Target, a nuclease-related domain-containing protein from Lysinibacillus: MFIKPYEEAKMTLGLRALARRLTSKHPLYDQITRELLQAEAGEHGEKFIMKQLEKLSFVRGIHVLHNISLQRPFPMQLDIVVITKYEVIIIESKNIKGEVELKNRPRQMIRTLETGERRVFHHPEVQLEEYMYNLKEFFNQNQIEVPVHGIIVFFFNNARIEYEDSLFPVLMAREVTGYLQQRSLKTKTIDSQSISALLVQHHKPYELFPLCRYYGIEIDAIQTGVICPECQIGQMQWLKMKWICSSCLYSNKKAHKCALQDYGMLINKGITNSQAQHFLRLNNRHTIKRMLMTSCYRKESASKRREYQILL

Starting design, a 63-residue minibinder: SRYRLINTDLDLEFFEEDGKLYAFVFRDGDTLLVRAYRISGDLFRAILRYNGEVYILDAERIR

This is the structural model for those sequences.
């Protein structure tokens, strides 16, 4: 049923690490925080739709994939893919609240708030049409002929949606399972398991690591230290072979693993002992060596300085 | 559970997930997800930093 279940995106993890470690006075702080909150909102909508699809767990031959990212023939990032006995369905989710009108000529999505404020957004069918074309070409290049279908799903129940013509069904999130159950398409059956396996095999997670390079953020702007996983704000100190939060007193023996993940997402996948001493705020070469040996992969280097590879 | 806003002219939607309280905030065409925390009894607070401004968002649990 769920071949690739819901999983938080790599970019969201990176943005969260960046937002925690960037001072609020940094020129990009507001942008990074906004992008994080937007990503978290979008992923919550996708998670909700994935939970709704659990109602189909008894249906044989249905496979569900969360967040498929393909590079060929063209980059595409598919929110949710449902593979039935007969077809592949792309679900494009939208987190827009208010009264929504889907216009043609030009294709626009217009949202009106209760205040009367109107905003124009890109029509979701334009992107979904592109993804369907790209996915069909991906299957053709892999010698697979399968029907590809798309649906547009609005997450918020209070949205009022008007449209006259649409290339794709337009649904509220709670309607998705009923729509899929009522489909009576009885055409040539397809090998849904093999198709789902192919998509997973070619999936390459979308991420722009290291984020400091991507955003043009100076490494010196990144707060060092082991941030408490419990309260998410306290600095931890290594005392008596464990990390202890100076703010909430939570203790954890392995909190450096999360901090090393932050280093890899923000700064560099490769790290030396000296760099780890600085980043973890722990000036003890032997302790840091043990942490790196149990948290990272050793990478051979032409220099005498050992480099460890952080696996993201 | 249901929540009533105390100090709002923002468009918000509260929900619970995994024992934690969150709010969707709708601002300038953006949809944002923020975490809310209990500050007393049935009173909850979220803090949103958006475009250089700080918003304090308070809500009361009805049930």
């Amino acid at each position: 049923m769920f071949i690739k279940p819901y999983e938080e995106a790599k970019m969201t993890l990176g943005l969260r690490a960046l937002a925690r470690r960037l001072t609020s006075k940094h020129p990009l702080y507001d942008q990074i925080t906004r992008e994080l909150l937007q990503a978290e909102a979008g992923e919550h909508g996708e998670k909700f739709i994935m939970k709704q699809l659990e109602k189909l767990s008894f249906v044989r031959g249905i496979h569900v994939l969360h967040n498929i990212s393909l590079q060929r023939p063209f980059p595409m990032q598919l929110d949710i893919v449902v593979i039935t006995k007969y077809e592949v369905i792309i679900i494009e989710s939208k987190n827009i609240k208010g009264e929504v009108e889907l216009k043609n000529r030009p294709r626009q999505m217009i949202r009106t708030l209760e205040t009367g404020e109107r905003r124009v957004f890109h029509h979701p069918e334009v992107q979904l049409e592109e993804y369907m074309y790209n996915l069909k070409e991906f299957f053709n290049q892999n010698q697979i002929e399968v029907p590809v279908h798309g649906i547009i799903v609005f997450f918020f129940n209070n949205a009022r949606i008007e449209y006259e013509d649409s290339l794709f069904p337009v649904l509220m999130a709670r309607e998705v399972t009923g729509y899929l159950q009522q489909r009576s398409l009885k055409t040539k059956t397809i090998d849904s398991q093999s198709i789902s396996a192919l998509l997973v095999q070619h999936h390459k997670p979308y991420e722009l690591f290291p984020l400091c390079r991507y955003y043009g953020i100076e490494i010196d702007a990144i707060q060092t230290g082991v941030i408490c996983p419990e309260c998410q704000i306290g600095q931890m100190q290594w005392l008596k072979m464990k990390w202890i939060c100076s703010s909430c007193l939570y203790s954890n023996k392995k909190a450096h693993k999360c901090a090393l993940q932050d280093y890899g997402m923000l700064i560099n996948k490769g790290i030396t002992n000296s760099q780890a001493q600085h980043f973890l705020r722990l000036n003890n070469r032997h302790t840091i060596k043990r942490m790196l040996m149990t948290s990272c992969y050793r990478k051979e280097s032409a220099s005498k300085r050992r480099e460890y590879q952080i696996l993201l | 559970s249901r929540y009533r806003l105390i100090n709002t002219d923002l468009d918000l939607e509260f929900f619970e997930e995994d024992g934690k309280l969150y709010a969707f905030v709708f601002r300038d065409g953006d949809t944002l997800l923020v975490r809310a925390y209990r500050i007393s009894g049935d009173l909850f607070r979220a803090i949103l930093r958006y475009n250089g401004e700080v918003y304090i968002l308070d809500a009361e649990r009805i049930r």

The site combines a helical face of the target, including Arg34, Leu37, Gln38, Ala41 and His44, with nearby loops and strands bearing Asn95, Lys97, Arg119, Phe121 and Phe156. The binder meets it with several strands and their connecting loops. Every structure here, and every gain, loss or neutral effect, is computed rather than measured. Each design is compared with the working design, the best so far.

## Design 1: L32S

Problem: Is the L32S variant predicted to bind more tightly than the starting design?

Solution: No; predicted binding is weaker. In the binder's fourth strand, Leu32 rests against target Leu37 and Gln38. With serine, no reliable bound arrangement emerges. A small polar side chain probably cannot replace leucine's nonpolar surface.

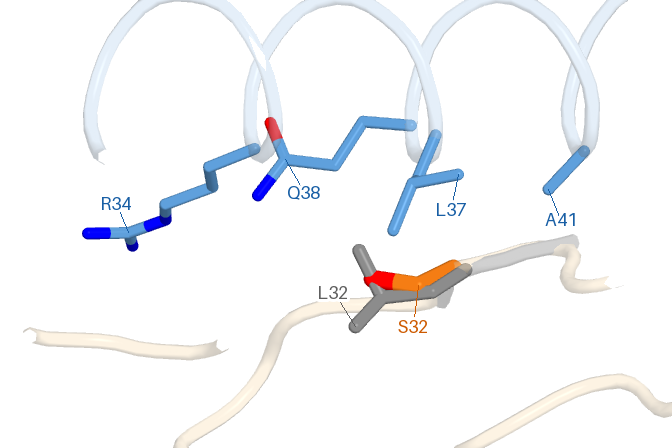
L32S near target Leu37 and Gln38, with the old side chain gray, the new one orange and target residues blue. Here and below, any dashes link polar atoms that lie close in one sampled model; the description keeps to bonds found in a majority of the models.

## Design 2: T31S

Problem: Tell me if T31S compromises predicted binding.

Solution: Yes, it does. Binder Thr31, on the same strand, hydrogen-bonds to the backbone of target Asn95 and touches target Phe156. The serine variant cannot be placed with confidence. Serine keeps the hydroxyl, so threonine's methyl group may matter for packing or strand stability.

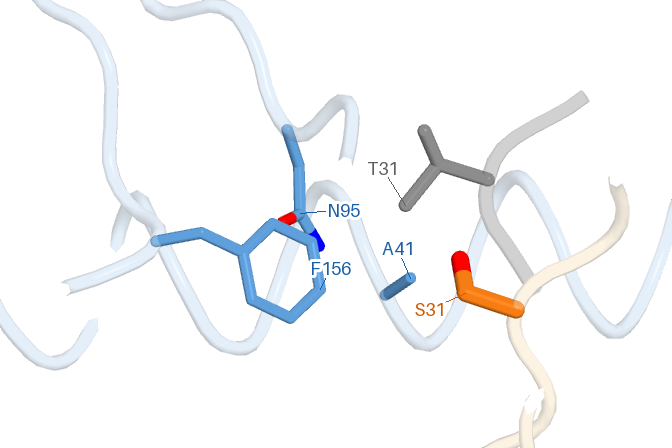
T31S beside target Ala41, Asn95 and Phe156.

## Design 3: G29E

Problem: Could you let me know whether G29E is likely to hurt the interaction?

Solution: No, it is predicted to help. Binder Gly29, in a loop, only grazes target Arg111, Arg119 and Phe121, whereas glutamate lies against Phe121. Binder Leu12 and Asp28 also gain backbone hydrogen bonds to target Lys97 and Arg111, respectively. The added packing may settle the loop, and the nearby arginines should suit a negative charge, although Glu29 forms no salt bridge. G29E joins the working design.

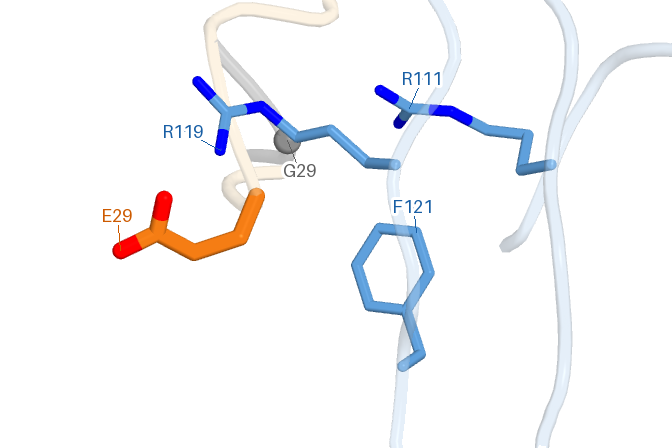
G29E beside target Arg111, Arg119 and Phe121.

## Design 4: D28Y/N51K

Problem: Characterise the predicted effect of D28Y/N51K on binding.

Solution: Unfavourable: binding suffers. Both positions lie in binder loops. Asp28 forms a salt bridge with target Arg119, despite sitting near target Glu117, and Asn51 hydrogen-bonds to target Arg34. The variant's placement is uncertain. Tyrosine cannot make that salt bridge and lysine could repel Arg34, so either mutation might be responsible.

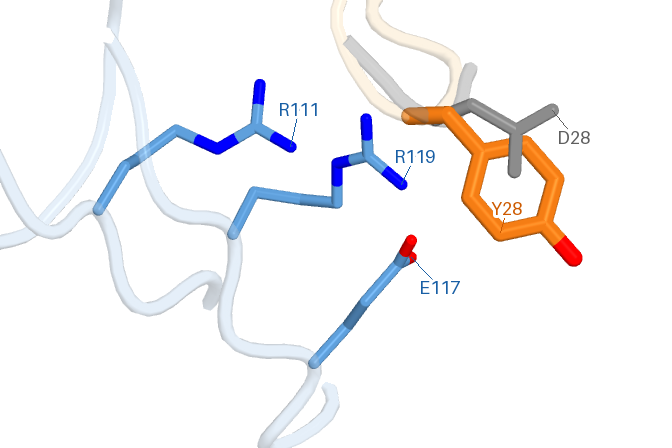
D28Y beside target Arg111, Glu117 and Arg119.

## Design 5: T31V

Problem: Imagine the working design with only T31V added. How would its predicted affinity compare?

Solution: It would be lower. Valine has nearly threonine's shape and still touches target Asn95, but loses the hydrogen bond to its backbone. Together with T31S, this suggests that binder position 31 needs both the hydroxyl and the methyl.

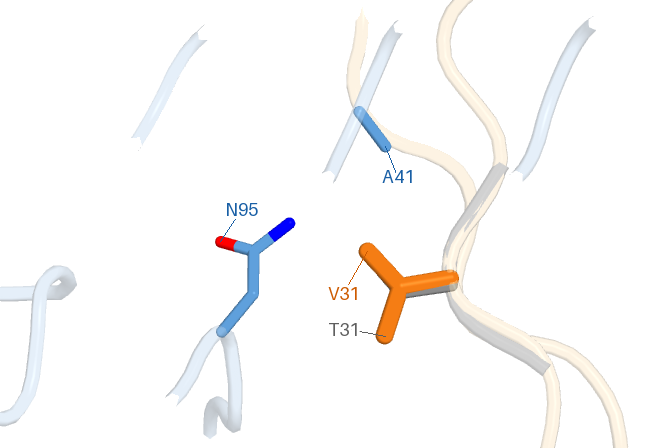
T31V beside target Ala41 and Asn95.

## Design 6: E17D

Problem: Is E17D predicted to make the binder stickier?

Solution: No, it is likely unchanged. Glu17, in the binder's second strand, hydrogen-bonds to target His44 and forms a salt bridge with target Lys47. The shorter aspartate keeps the bridge and touches His44 without the hydrogen bond, which apparently matters little. Glu17 stays.

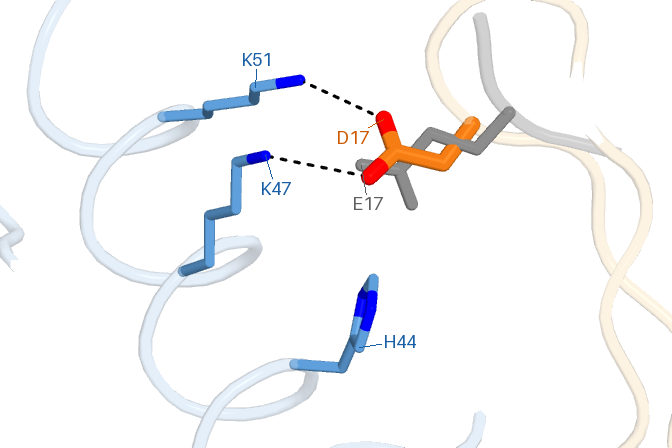
E17D beside target His44, Lys47 and Lys51.

## Design 7: L33V

Problem: Is the L33V variant predicted to bind more tightly than the working design?

Solution: No; predicted binding is far weaker. Binder Leu33 makes a backbone-to-backbone hydrogen bond with target Leu37 and nestles against target Glu40 and Ala41. Valine yields no dependable model of the complex. Shorter, and branched next to the backbone, it may both underfill the space and disturb that bond.

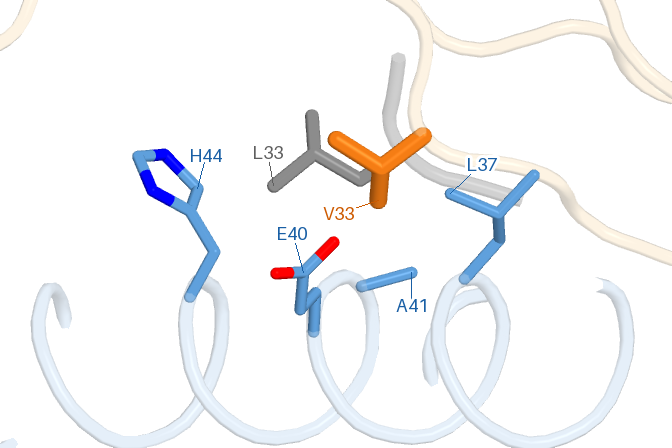
L33V laid onto the earlier design's pose, beside target Leu37, Glu40, Ala41 and His44.

## Design 8: L32F/Y50F

Problem: Tell me if L32F/Y50F compromises predicted binding.

Solution: Yes, severely. Binder Leu32 meets target Leu37 and Gln38, while Tyr50, in the binder's sixth strand, leans on target Arg34. The variant finds no convincing position on the target. A rigid ring at 32 may fit poorly against the helix, but the loss of Tyr50's hydroxyl could also contribute.

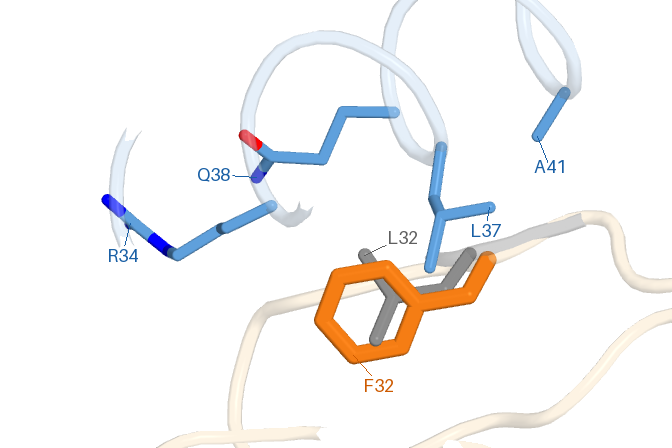
L32F beside target Arg34, Leu37, Gln38 and Ala41.

## Design 9: D11A/D42N

Problem: Is D11A/D42N likely to hurt the interaction?

Solution: No, it is expected to help. Binder Asp11, in a loop, touches target Leu113 and forms a salt bridge with target Lys97, but also sits near the like-charged target Glu114. Alanine keeps only the Leu113 contact. Binder Leu12 also loses its bond to Lys97, and binder Glu13 its contacts with target Phe156 and Asn158. Loop position 42 makes no lasting contact before or after. Relief of repulsion may outweigh the losses, but neither mutation is tested alone. Both are carried forward.

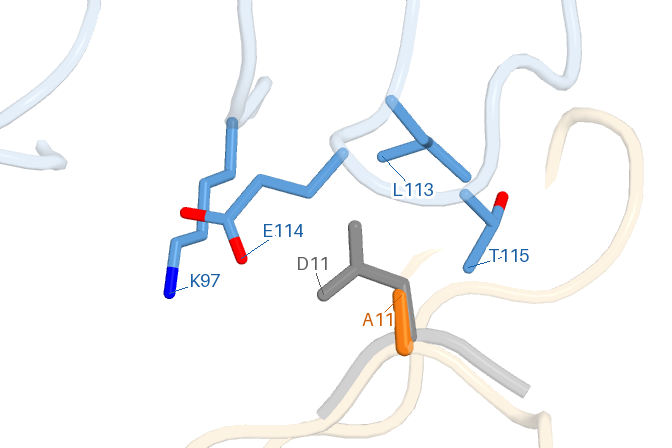
D11A beside target Lys97, Leu113, Glu114 and Thr115.

## Design 10: A11P/N51D

Problem: Characterise the predicted effect of A11P/N51D on binding.

Solution: Unfavourable: binding declines. Proline at binder position 11 scarcely reaches target Leu113, which alanine contacts, and binder Phe26 loses Leu113 too. Binder Asn51, here only brushing target Asp30 and Arg34, becomes an aspartate that forms a salt bridge with Arg34, and binder Glu13 regains target Phe156. The lost packing may outweigh these gains, though the two mutations' effects cannot be separated.

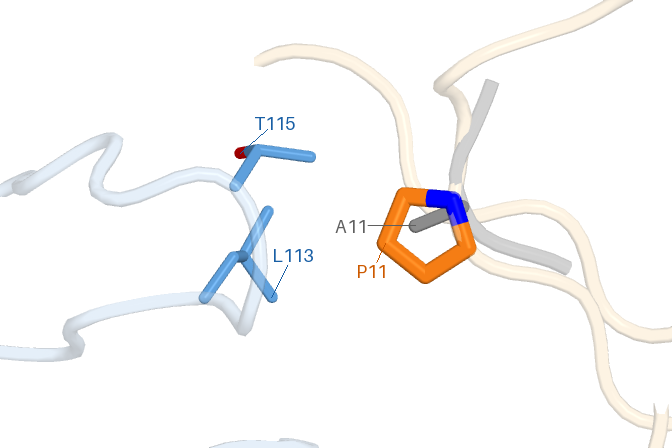
A11P beside target Leu113 and Thr115.

## Design 11: L32Y/L33F

Problem: Imagine the working design with L32Y/L33F added. How would its predicted affinity compare?

Solution: It would be much lower. These two binder leucines cover target Leu37, Gln38, Glu40 and Ala41. With both aromatic, no trustworthy arrangement appears. The rings plausibly crowd the helix, although either one could account for the drop.

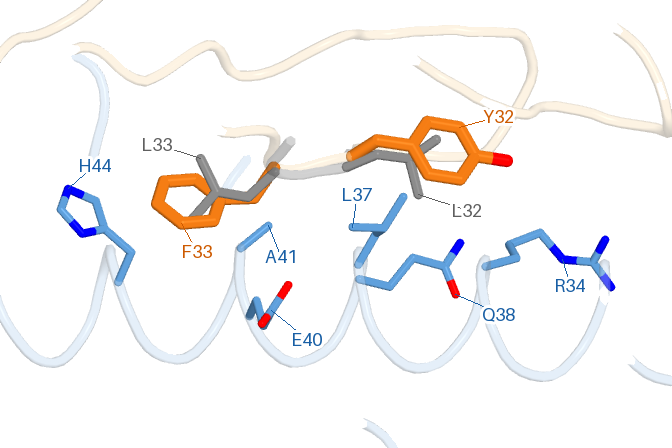
L32Y/L33F beside target Arg34, Leu37, Gln38, Glu40, Ala41 and His44.

## Design 12: R27I/I39V

Problem: Is R27I/I39V predicted to make the binder stickier?

Solution: Yes, likely stickier. Positions 27 and 39, in the binder's third and fifth strands, have no persistent target contact in either form, so contacts do not explain the gain. Isoleucine and valine both favour strands and might steady the fold. The pair is kept, with the credit unassigned.

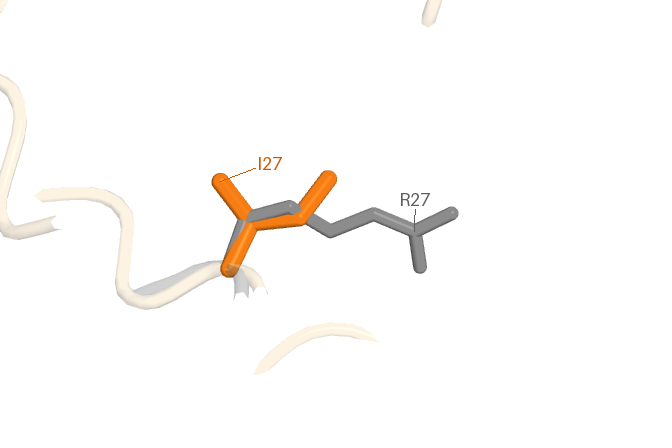
R27I, with no target residue close enough to draw.

## Design 13: L12A

Problem: Is the L12A variant predicted to bind more tightly than the working design?

Solution: Yes, it is. At this stage, position 12 in the binder's second strand makes no regular contact with the target as either leucine or alanine. The benefit is presumably indirect, and its cause is unclear. L12A enters the working design.

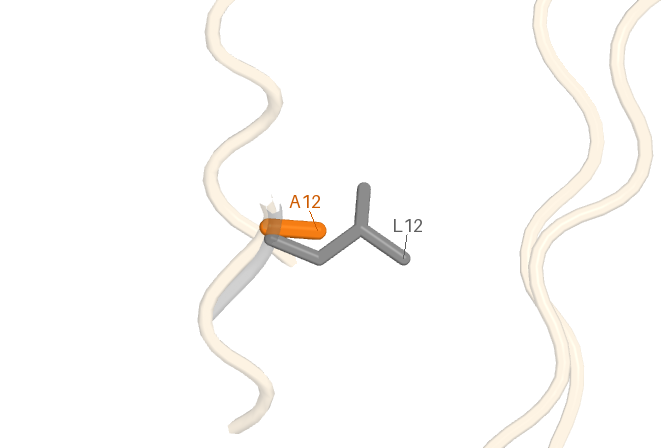
L12A, with no target residue near enough to show.

## Design 14: A36S

Problem: Tell me if A36S compromises predicted binding.

Solution: No, it is essentially intact. Neither alanine nor serine at this binder loop position engages the target consistently, so the added hydroxyl seems to have little to act on. Ala36 stays.

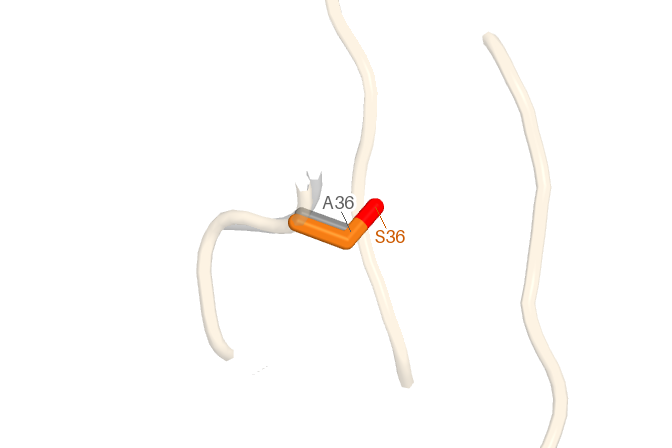
A36S, with no target residue within drawing range.

## Design 15: Y50E

Problem: Could you let me know whether Y50E is likely to hurt the interaction?

Solution: Yes, it is predicted to hurt. Binder Tyr50 lies against target Arg34, and glutamate keeps that contact while adding a salt bridge. Arg34 also gains bridges to binder Asp28 and Asp30 and a hydrogen bond to the backbone of binder Ile27, but loses its bond to binder Asn51. Clustering acids and shedding their water may cost more than the bridges repay, and tyrosine's broad ring may suit the arginine better.

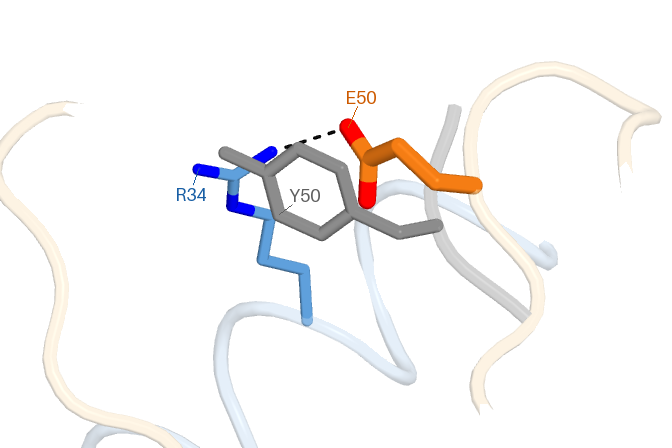
Y50E beside target Arg34.

## Design 16: E17D/A36S

Problem: Characterise the predicted effect of E17D/A36S on binding.

Solution: Neutral: binding is about the same. Binder position 17 again trades its hydrogen bond to target His44 for simple contact, and position 36 still has no stable target partner. This agrees with each mutation's separate result, and neither is kept.

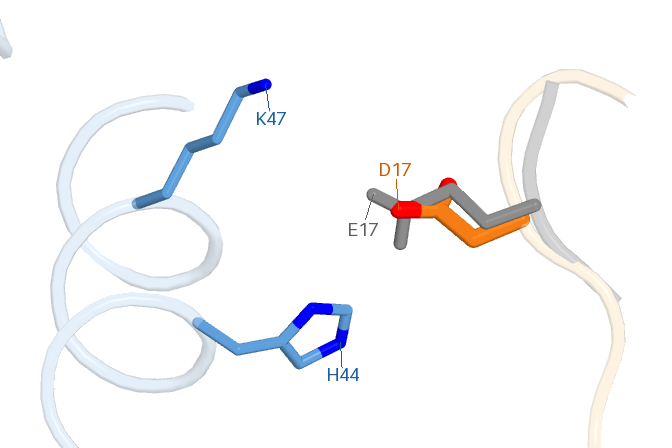
E17D beside target His44 and Lys47.

## The resulting binder

The best overall is design 13, which carries D11A/L12A/R27I/G29E/I39V/D42N. It is predicted to bind far better than the starting design, with a confidently modelled interface.

Its sequence: SRYRLINTDLAAEFFEEDGKLYAFVFIDEDTLLVRAYRVSGNLFRAILRYNGEVYILDAERIR

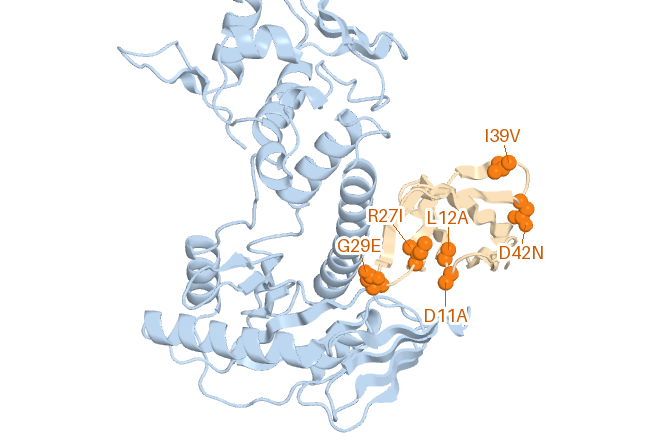
The whole final complex, with the target pale blue, the binder pale orange and side chains that differ from the start as orange spheres.

## What this target wants

The predictions favour a closely fitted fourth strand. Binder Thr31 offers a hydroxyl to the backbone of target Asn95, and neither serine nor valine replaces it. Leucines at binder positions 32 and 33 suit the target helix from Leu37 to Ala41. Smaller side chains fare worse there, as does every design with an aromatic at either position.

Binder Phe15, Phe24 and Phe26 supply further packing, between them reaching target His44, Phe155, Phe156 and Leu113, though none is varied. In the binder's loops, the models favour Glu29 against target Phe121 and retain Asp28 opposite target Arg119 and Ala11 against target Leu113. Binder position 17 accepts either acid.

At target Arg34, the predictions favour keeping binder Tyr50 and Asn51. Avoid adding charges merely to collect salt bridges, since both designs that add an acid there have lower predicted affinity. Positions away from the interface also deserve attention, as L12A and the R27I/I39V pair improve predicted binding without lasting contacts of their own.